# Side-chain substitutions in a minibinder against an SH3 domain-containing protein

Target, an SH3 domain-containing protein from Mesorhizobium: MRSIAFRIAVLLLAMPYGSATAATCYHVVNVDFWDMLYIRTQPSHLSRAAGAIAPDHYGIIVATGPCKPAGADRKRQWCPVTYYPLPSVSRHGYVKAYFVETAACPDPKNPVAEQ

Starting binder: GEGENSVDGLIIRSKKLIKRIEKLLKKAKKPVAEFTRTKNENEPPVEAVMSKKAVKRFLKKVKKKVKKRAKRAILLGAVRILSDILKGLKEQLQ

Structure prediction before any mutation:
Amino acid sequence: MRSIAFRIAVLLLAMPYGSATAATCYHVVNVDFWDMLYIRTQPSHLSRAAGAIAPDHYGIIVATGPCKPAGADRKRQWCPVTYYPLPSVSRHGYVKAYFVETAACPDPKNPVAEQ
Amino acid sequence: GEGENSVDGLIIRSKKLIKRIEKLLKKAKKPVAEFTRTKNENEPPVEAVMSKKAVKRFLKKVKKKVKKRAKRAILLGAVRILSDILKGLKEQLQ
């Protein structure tokens, strides 16, 4: 009972146990290579297109919210996204859920900086 | 088939467009190609952005379809996108 000095007061930096919100990304599916997936300004095929995504593109499609309407067939759902053909270039809008599938976002420890 | 929109005509047009795009990609200083996509006359044009790598990958896929003499509809769709890409690259290099 003489080794109380061995109880070193290590300053434990209590890291907050926060969950990092997992980012969700998309891959383009169900689009022929000679066609493009349009990014619409509204969740409607009648709205103006803010951009287009080639299938098999390089770049990142980030989910920015839930697909709506919830529980609907994916041919009637729209998903809000931000598309980055390059890290410094972005396009915001909506894509039809039928043409995307969820994917892991690129690993920040091994980023592919190529366009 | 005969004419520029027959399979043989589309193959010739595709090869010509690919060579022109490859030449302009070597000269382009921007890392992206920006172009207006017009699917048909009855739809408004759409702005598209593709990285240089995405364009090169698309060219490679078109080359493969040309080599195997893909169906007319496939080649026609590809030629339309190639034409839009070329126009956009020319505008970027003005």

All structures and binding effects here are model predictions, and experiments might show otherwise.

## Around the binder's second strand

The first mutant carried S51Q, at a binder loop serine that lightly touched target Y58 and P85. With this substitution, the binder was predicted to hold the target less firmly. The glutamine could not be placed reliably, so crowding by its longer side chain was only a possible explanation. The starting design remained the template, the best design so far and the basis for the next mutant.

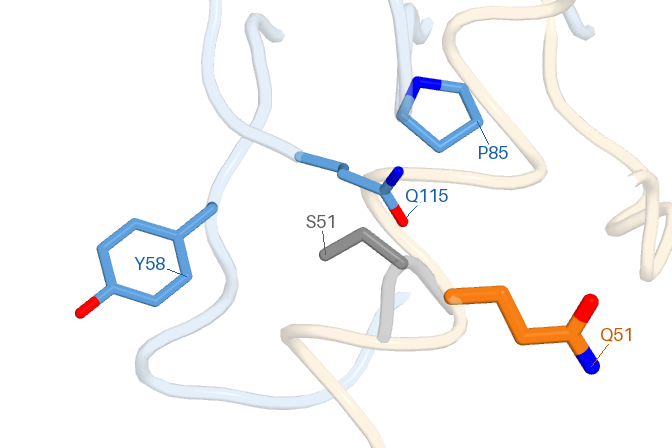
S51Q overlaid on the template's pose near target Y58, P85 and Q115, with the old side chain gray, the new one orange and target residues blue. Only one of the repeated predictions is pictured each time, with dashes for its possible hydrogen bonds; the text goes by what most predictions agree on, which may be fewer bonds.

P31K, V49T and S51T were made together. Binder P31 had rested against target L86 and V49 against target P85, while S51 had grazed target Y58 and P85. The combination was expected to weaken the complex. No dependable pose emerged, and no single substitution could be blamed.

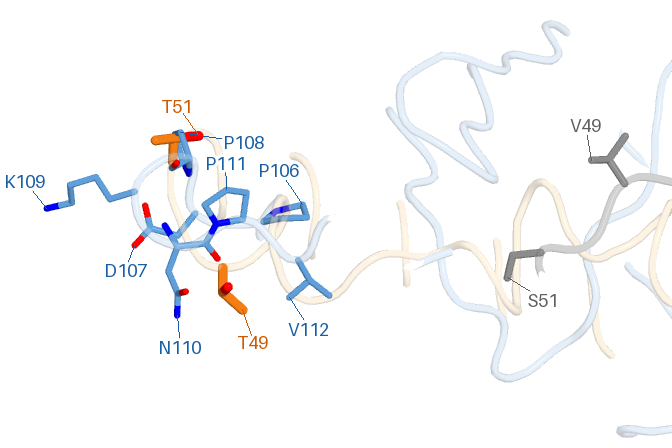
V49T and S51T overlaid on the template's pose, with target residues P106 to V112.

The next mutant combined E47L, K65A and A73K. Binder E47 had brushed target G51 and A52, K65 had leaned on target F33, and A73 had no steady partner. This binder was computed to bind more strongly than the template, and replaced it. L47 made a backbone-to-backbone hydrogen bond with target A52 and lay against target R91. A65 only grazed target F33, K73 grazed target W34, and binder K61 stopped packing against target D56. Better strand pairing may have helped, but the three effects were not separated.

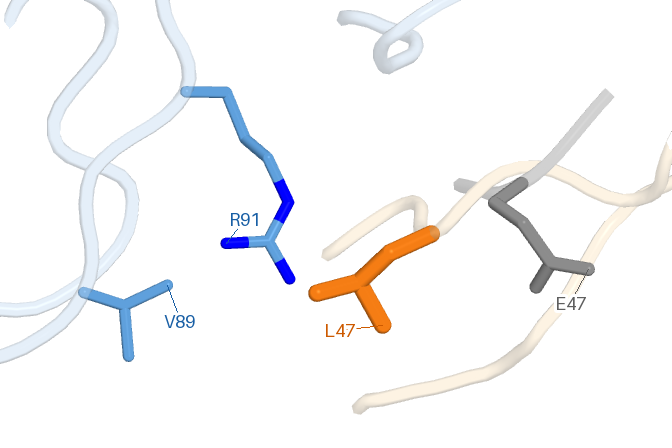
E47L with target V89 and R91.

E43D shortened a binder loop side chain that had formed a salt bridge with target R40. Predicted binding rose sharply, and this mutant became the template. D43 made only slight contact with target R48 and A49. Elsewhere, binder R37 gained a hydrogen bond to target Y38 and V49 gained contacts with target Y58 and L86, while L47 left target R91. The shorter acid perhaps let neighboring segments settle more closely, since its own contacts did not explain the gain.

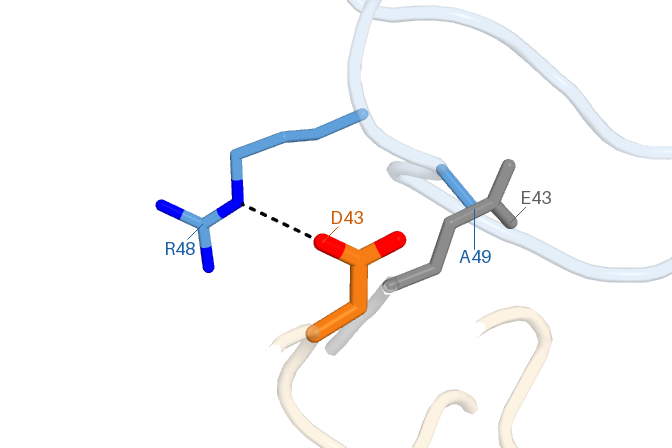
E43D with target R48 and A49, the old binder overlaid on the new pose.

## The helix facing target W34

K73E reversed the charge of a residue in the binder's third helix that just reached target W34. Relative to the template, it made a far poorer predicted binder. No reliable pose was obtained, although repulsion from D35, the target residue next to W34, was a plausible cause.

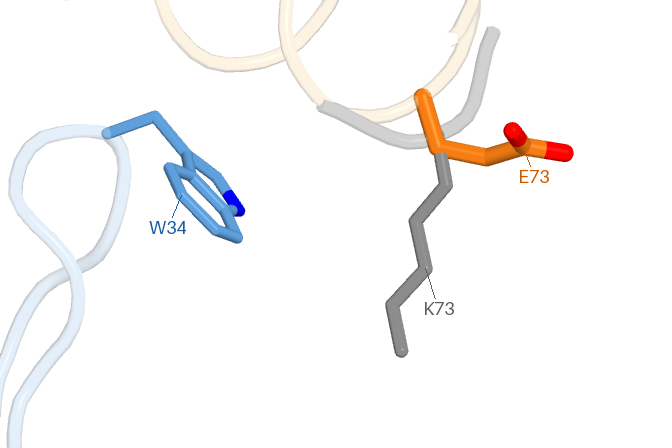
K73E with target W34.

One helical turn along, G77W replaced a binder glycine that also skimmed target W34. This mutant was predicted to bind far less avidly than the template. Its placement was uncertain, but glycine has no side chain beyond a hydrogen and may have left room for W34 that a second indole ring would fill.

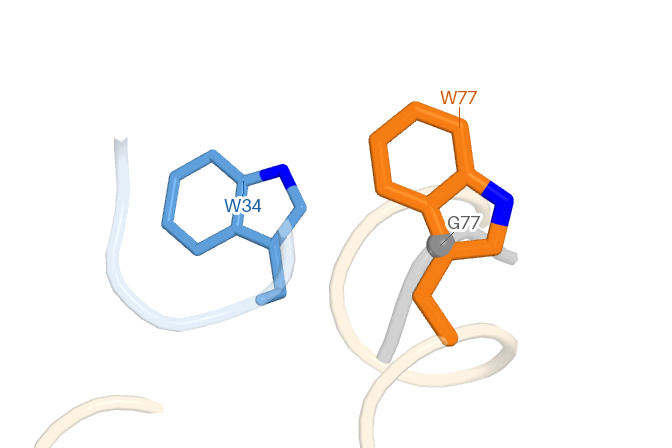
G77W with target W34.

## The strands and the surface around target M36

L47V, M50Y and A54Y changed binder residues that had rested on target P85, A54 and D56, respectively. With these substitutions, the modelled binder held the target much less firmly. V47 met target R91, Y50 kept target A54, and Y54 touched target A54 and D56. Binder K61 gained a salt bridge to target D56, but V32 lost target Y58, and F35 and R37 lost target M36. The added bulk may have displaced the first strand, though no substitution was tested alone.

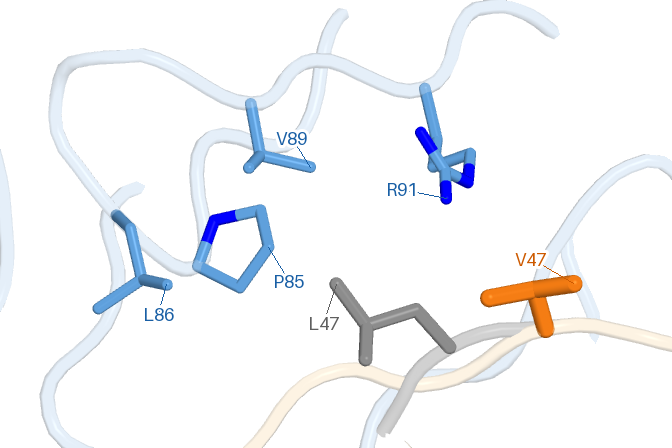
L47V with target P85, L86, V89 and R91.

V46H altered a valine in the binder's second strand that sat against target A50, G51 and A52. It was expected to weaken the complex greatly. The binder adopted a different pose, with H46 faintly touching target I60 and P106. Alanine and glycine allow a close approach, which probably suited compact valine better than a larger, polar ring.

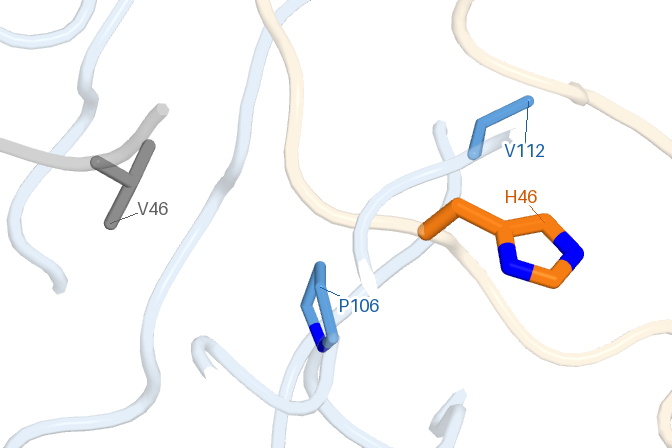
V46H with target P106 and V112, the old binder overlaid on the new pose.

E34F replaced a glutamate in the binder's first strand that had lain against target L86. The mutant was computed to bind more strongly and became the template. F34 rested on target M36, which binder F35 and R37 no longer packed against. Binder P31 replaced V32 at target Y58, while target Y38 gained a backbone hydrogen bond from binder R37 and a contact with T38. The aromatic ring probably offered the methionine a good nonpolar partner.

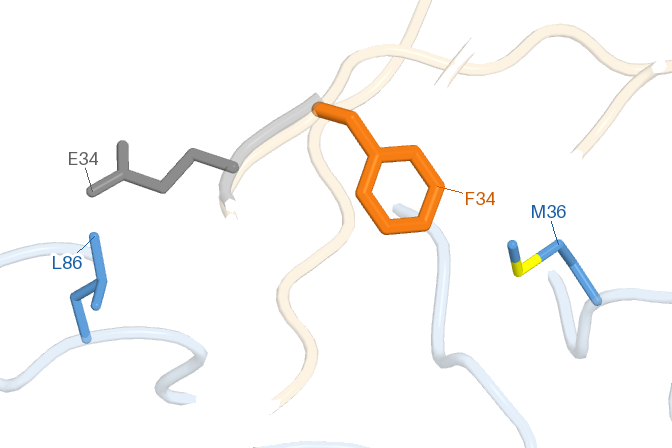
E34F with target M36 and L86.

P31K was then made alone, at a binder proline now resting on target Y58. Predicted binding stayed about level, and the template was kept. K31 contacted target Y58 and L86, while binder A48 lost target M36. Lysine's hydrocarbon stem apparently could stand in for proline. This pointed to V49T or S51T in the earlier loss, although the template had since changed.

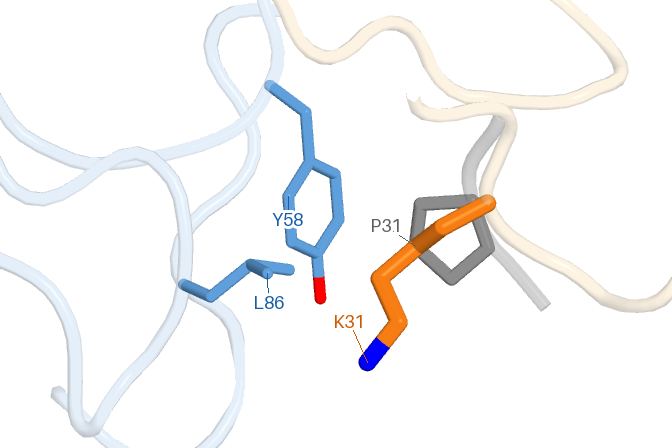
P31K with target Y58 and L86.

V46T introduced a hydroxyl where the binder's valine now touched target Y38 and the stretch from A49 to A52. Relative to the template, it made a roughly equivalent predicted binder and was not retained. T46 kept only target A49 and G51. Threonine shares valine's branched shape, so the contrast with histidine suggested that size mattered more here than strict hydrophobicity.

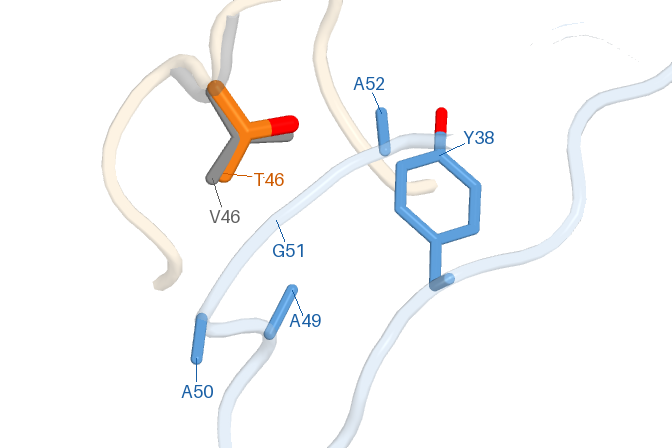
V46T with target Y38, A49, A50, G51 and A52.

A48H enlarged a binder alanine lying against target M36. This mutant was predicted to bind much less avidly than the template. H48 touched target M36 and A52, and binder S51, K53 and K61 gained contacts with target Y58, E114 and D56, respectively, the last a salt bridge. However, binder V46 lost target Y38 and A49, and I81 lost target D35. The ring may have wedged the central surfaces apart, at a cost the new contacts could not repay.

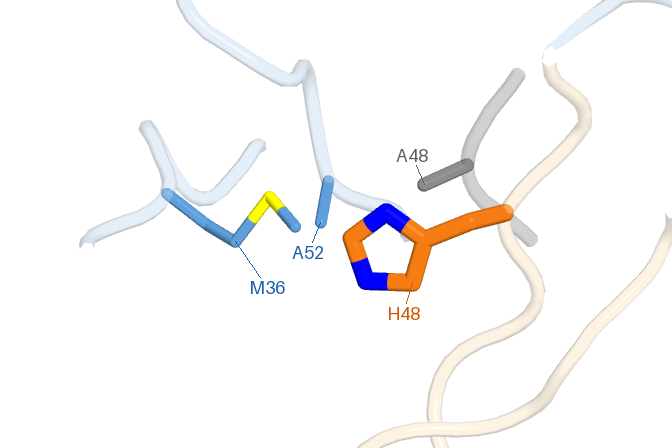
A48H with target M36 and A52.

## The flanking loop and helices

N42E added a negative charge at a binder loop position with no lasting target contact. With it, the modelled binder held the target about as firmly, and the template stood. E42 likewise found no steady partner, which probably explained the tolerance.

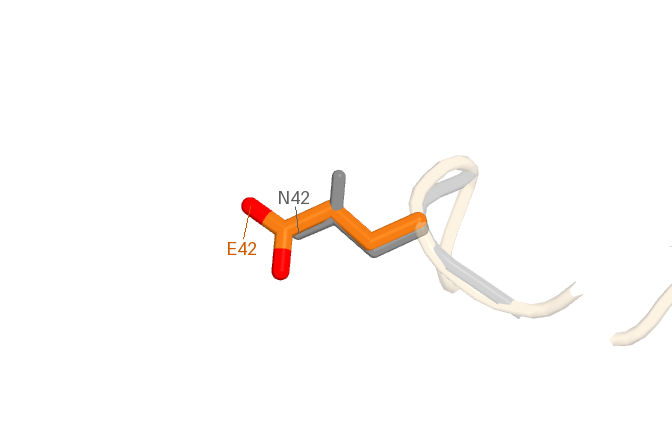
N42E, with no target residue close enough to be drawn.

I81R changed an isoleucine in the binder's third helix that had covered target W34, D35 and M36. It was expected to weaken the complex. R81 hydrogen-bonded to the backbone of target D35 and kept M36, but lost W34. Binder T36 gained contact with target M36 as A48 lost it. The polar bond apparently did not compensate for reduced nonpolar packing against the tryptophan.

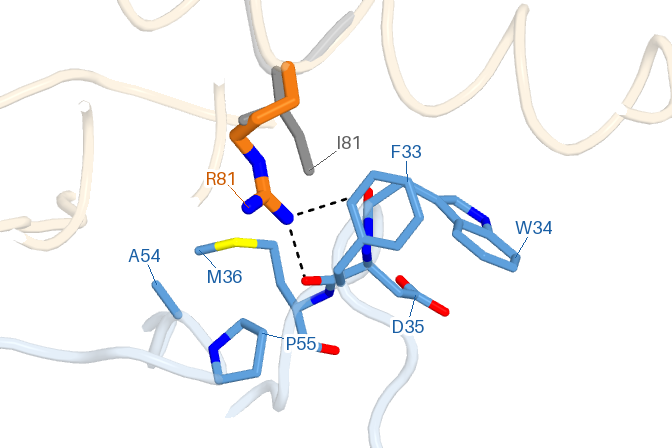
I81R with target F33, W34, D35, M36, A54 and P55.

V62T replaced a valine in the binder's second helix that grazed target F33. This binder was computed to bind about as strongly as the template and was not carried forward. T62 made similarly slight contact, suggesting that this fringe position accepted a polar residue of like shape.

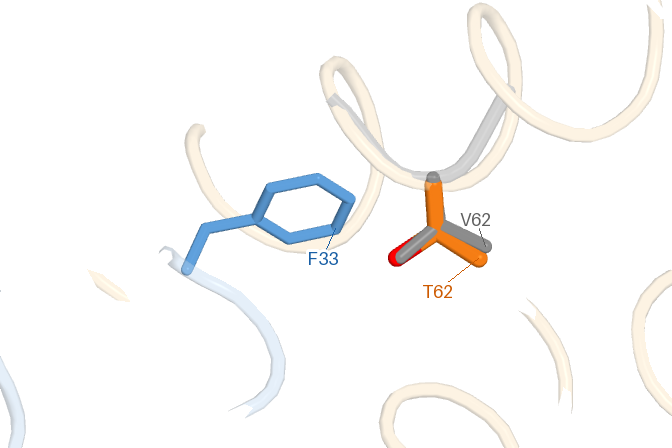
V62T with target F33.

S14A, T38S and A54G each trimmed a binder side chain. S14 had no steady partner, T38 had leaned on target Y38, and binder A54 on target D56. Predicted binding stayed essentially unchanged, so the template was kept. A14 still had no partner, S38 kept target Y38 and added a backbone hydrogen bond to it, and G54 only brushed target D56. Binder D43 gained packing and a hydrogen bond with target A49, S51 met target Y58, and A48 lost target M36. Small gains and losses may have cancelled.

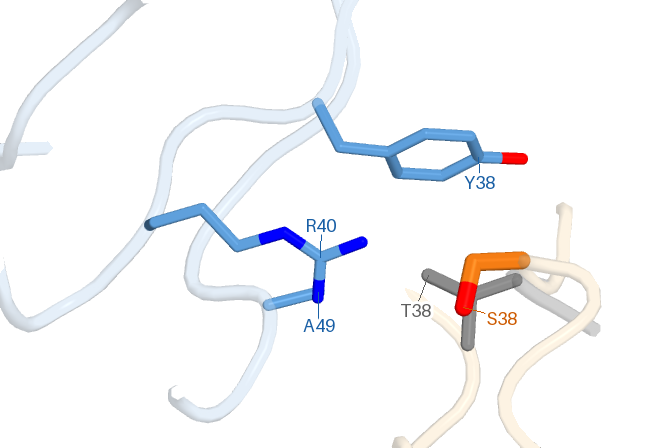
T38S with target Y38, R40 and A49.

## The interface as a whole

The best design was the E34F mutant, which also carried E43D, E47L, K65A and A73K. It ranked far above the start in predicted binding, and its interface was modelled with confidence.

Final binder: GEGENSVDGLIIRSKKLIKRIEKLLKKAKKPVAFFTRTKNENDPPVLAVMSKKAVKRFLKKVKKAVKKRAKRKILLGAVRILSDILKGLKEQLQ

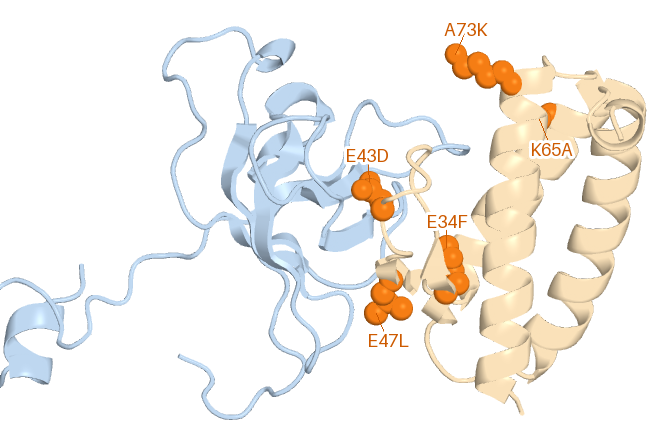
The final complex, with the target pale blue, the binder pale orange and side chains that differ from the start as orange spheres.

The predictions favored a close-fitting, largely nonpolar interface. On the binder's second strand, this meant valine or threonine at position 46 against target A49 to A52, and a small alanine at 48 against target M36. Binder V49 paired its backbone with target Y58 and touched target P85 and L86. An aromatic residue at binder position 34 suited target M36, and isoleucine was preferred to arginine at 81, beside target W34. Binder F58 and I74, never varied, covered target F33.

Polar contacts completed the favored design. Aspartate was preferred to glutamate at binder position 43 and formed a salt bridge with target R40 in the final model. Binder R57 paired with target D56, and R37 made a backbone hydrogen bond with target Y38. The predictions argued against bulky rings at binder positions 46, 48 and 77, glutamine at 51 and an acid at 73. New polar contacts did not rescue mutants that lost central packing.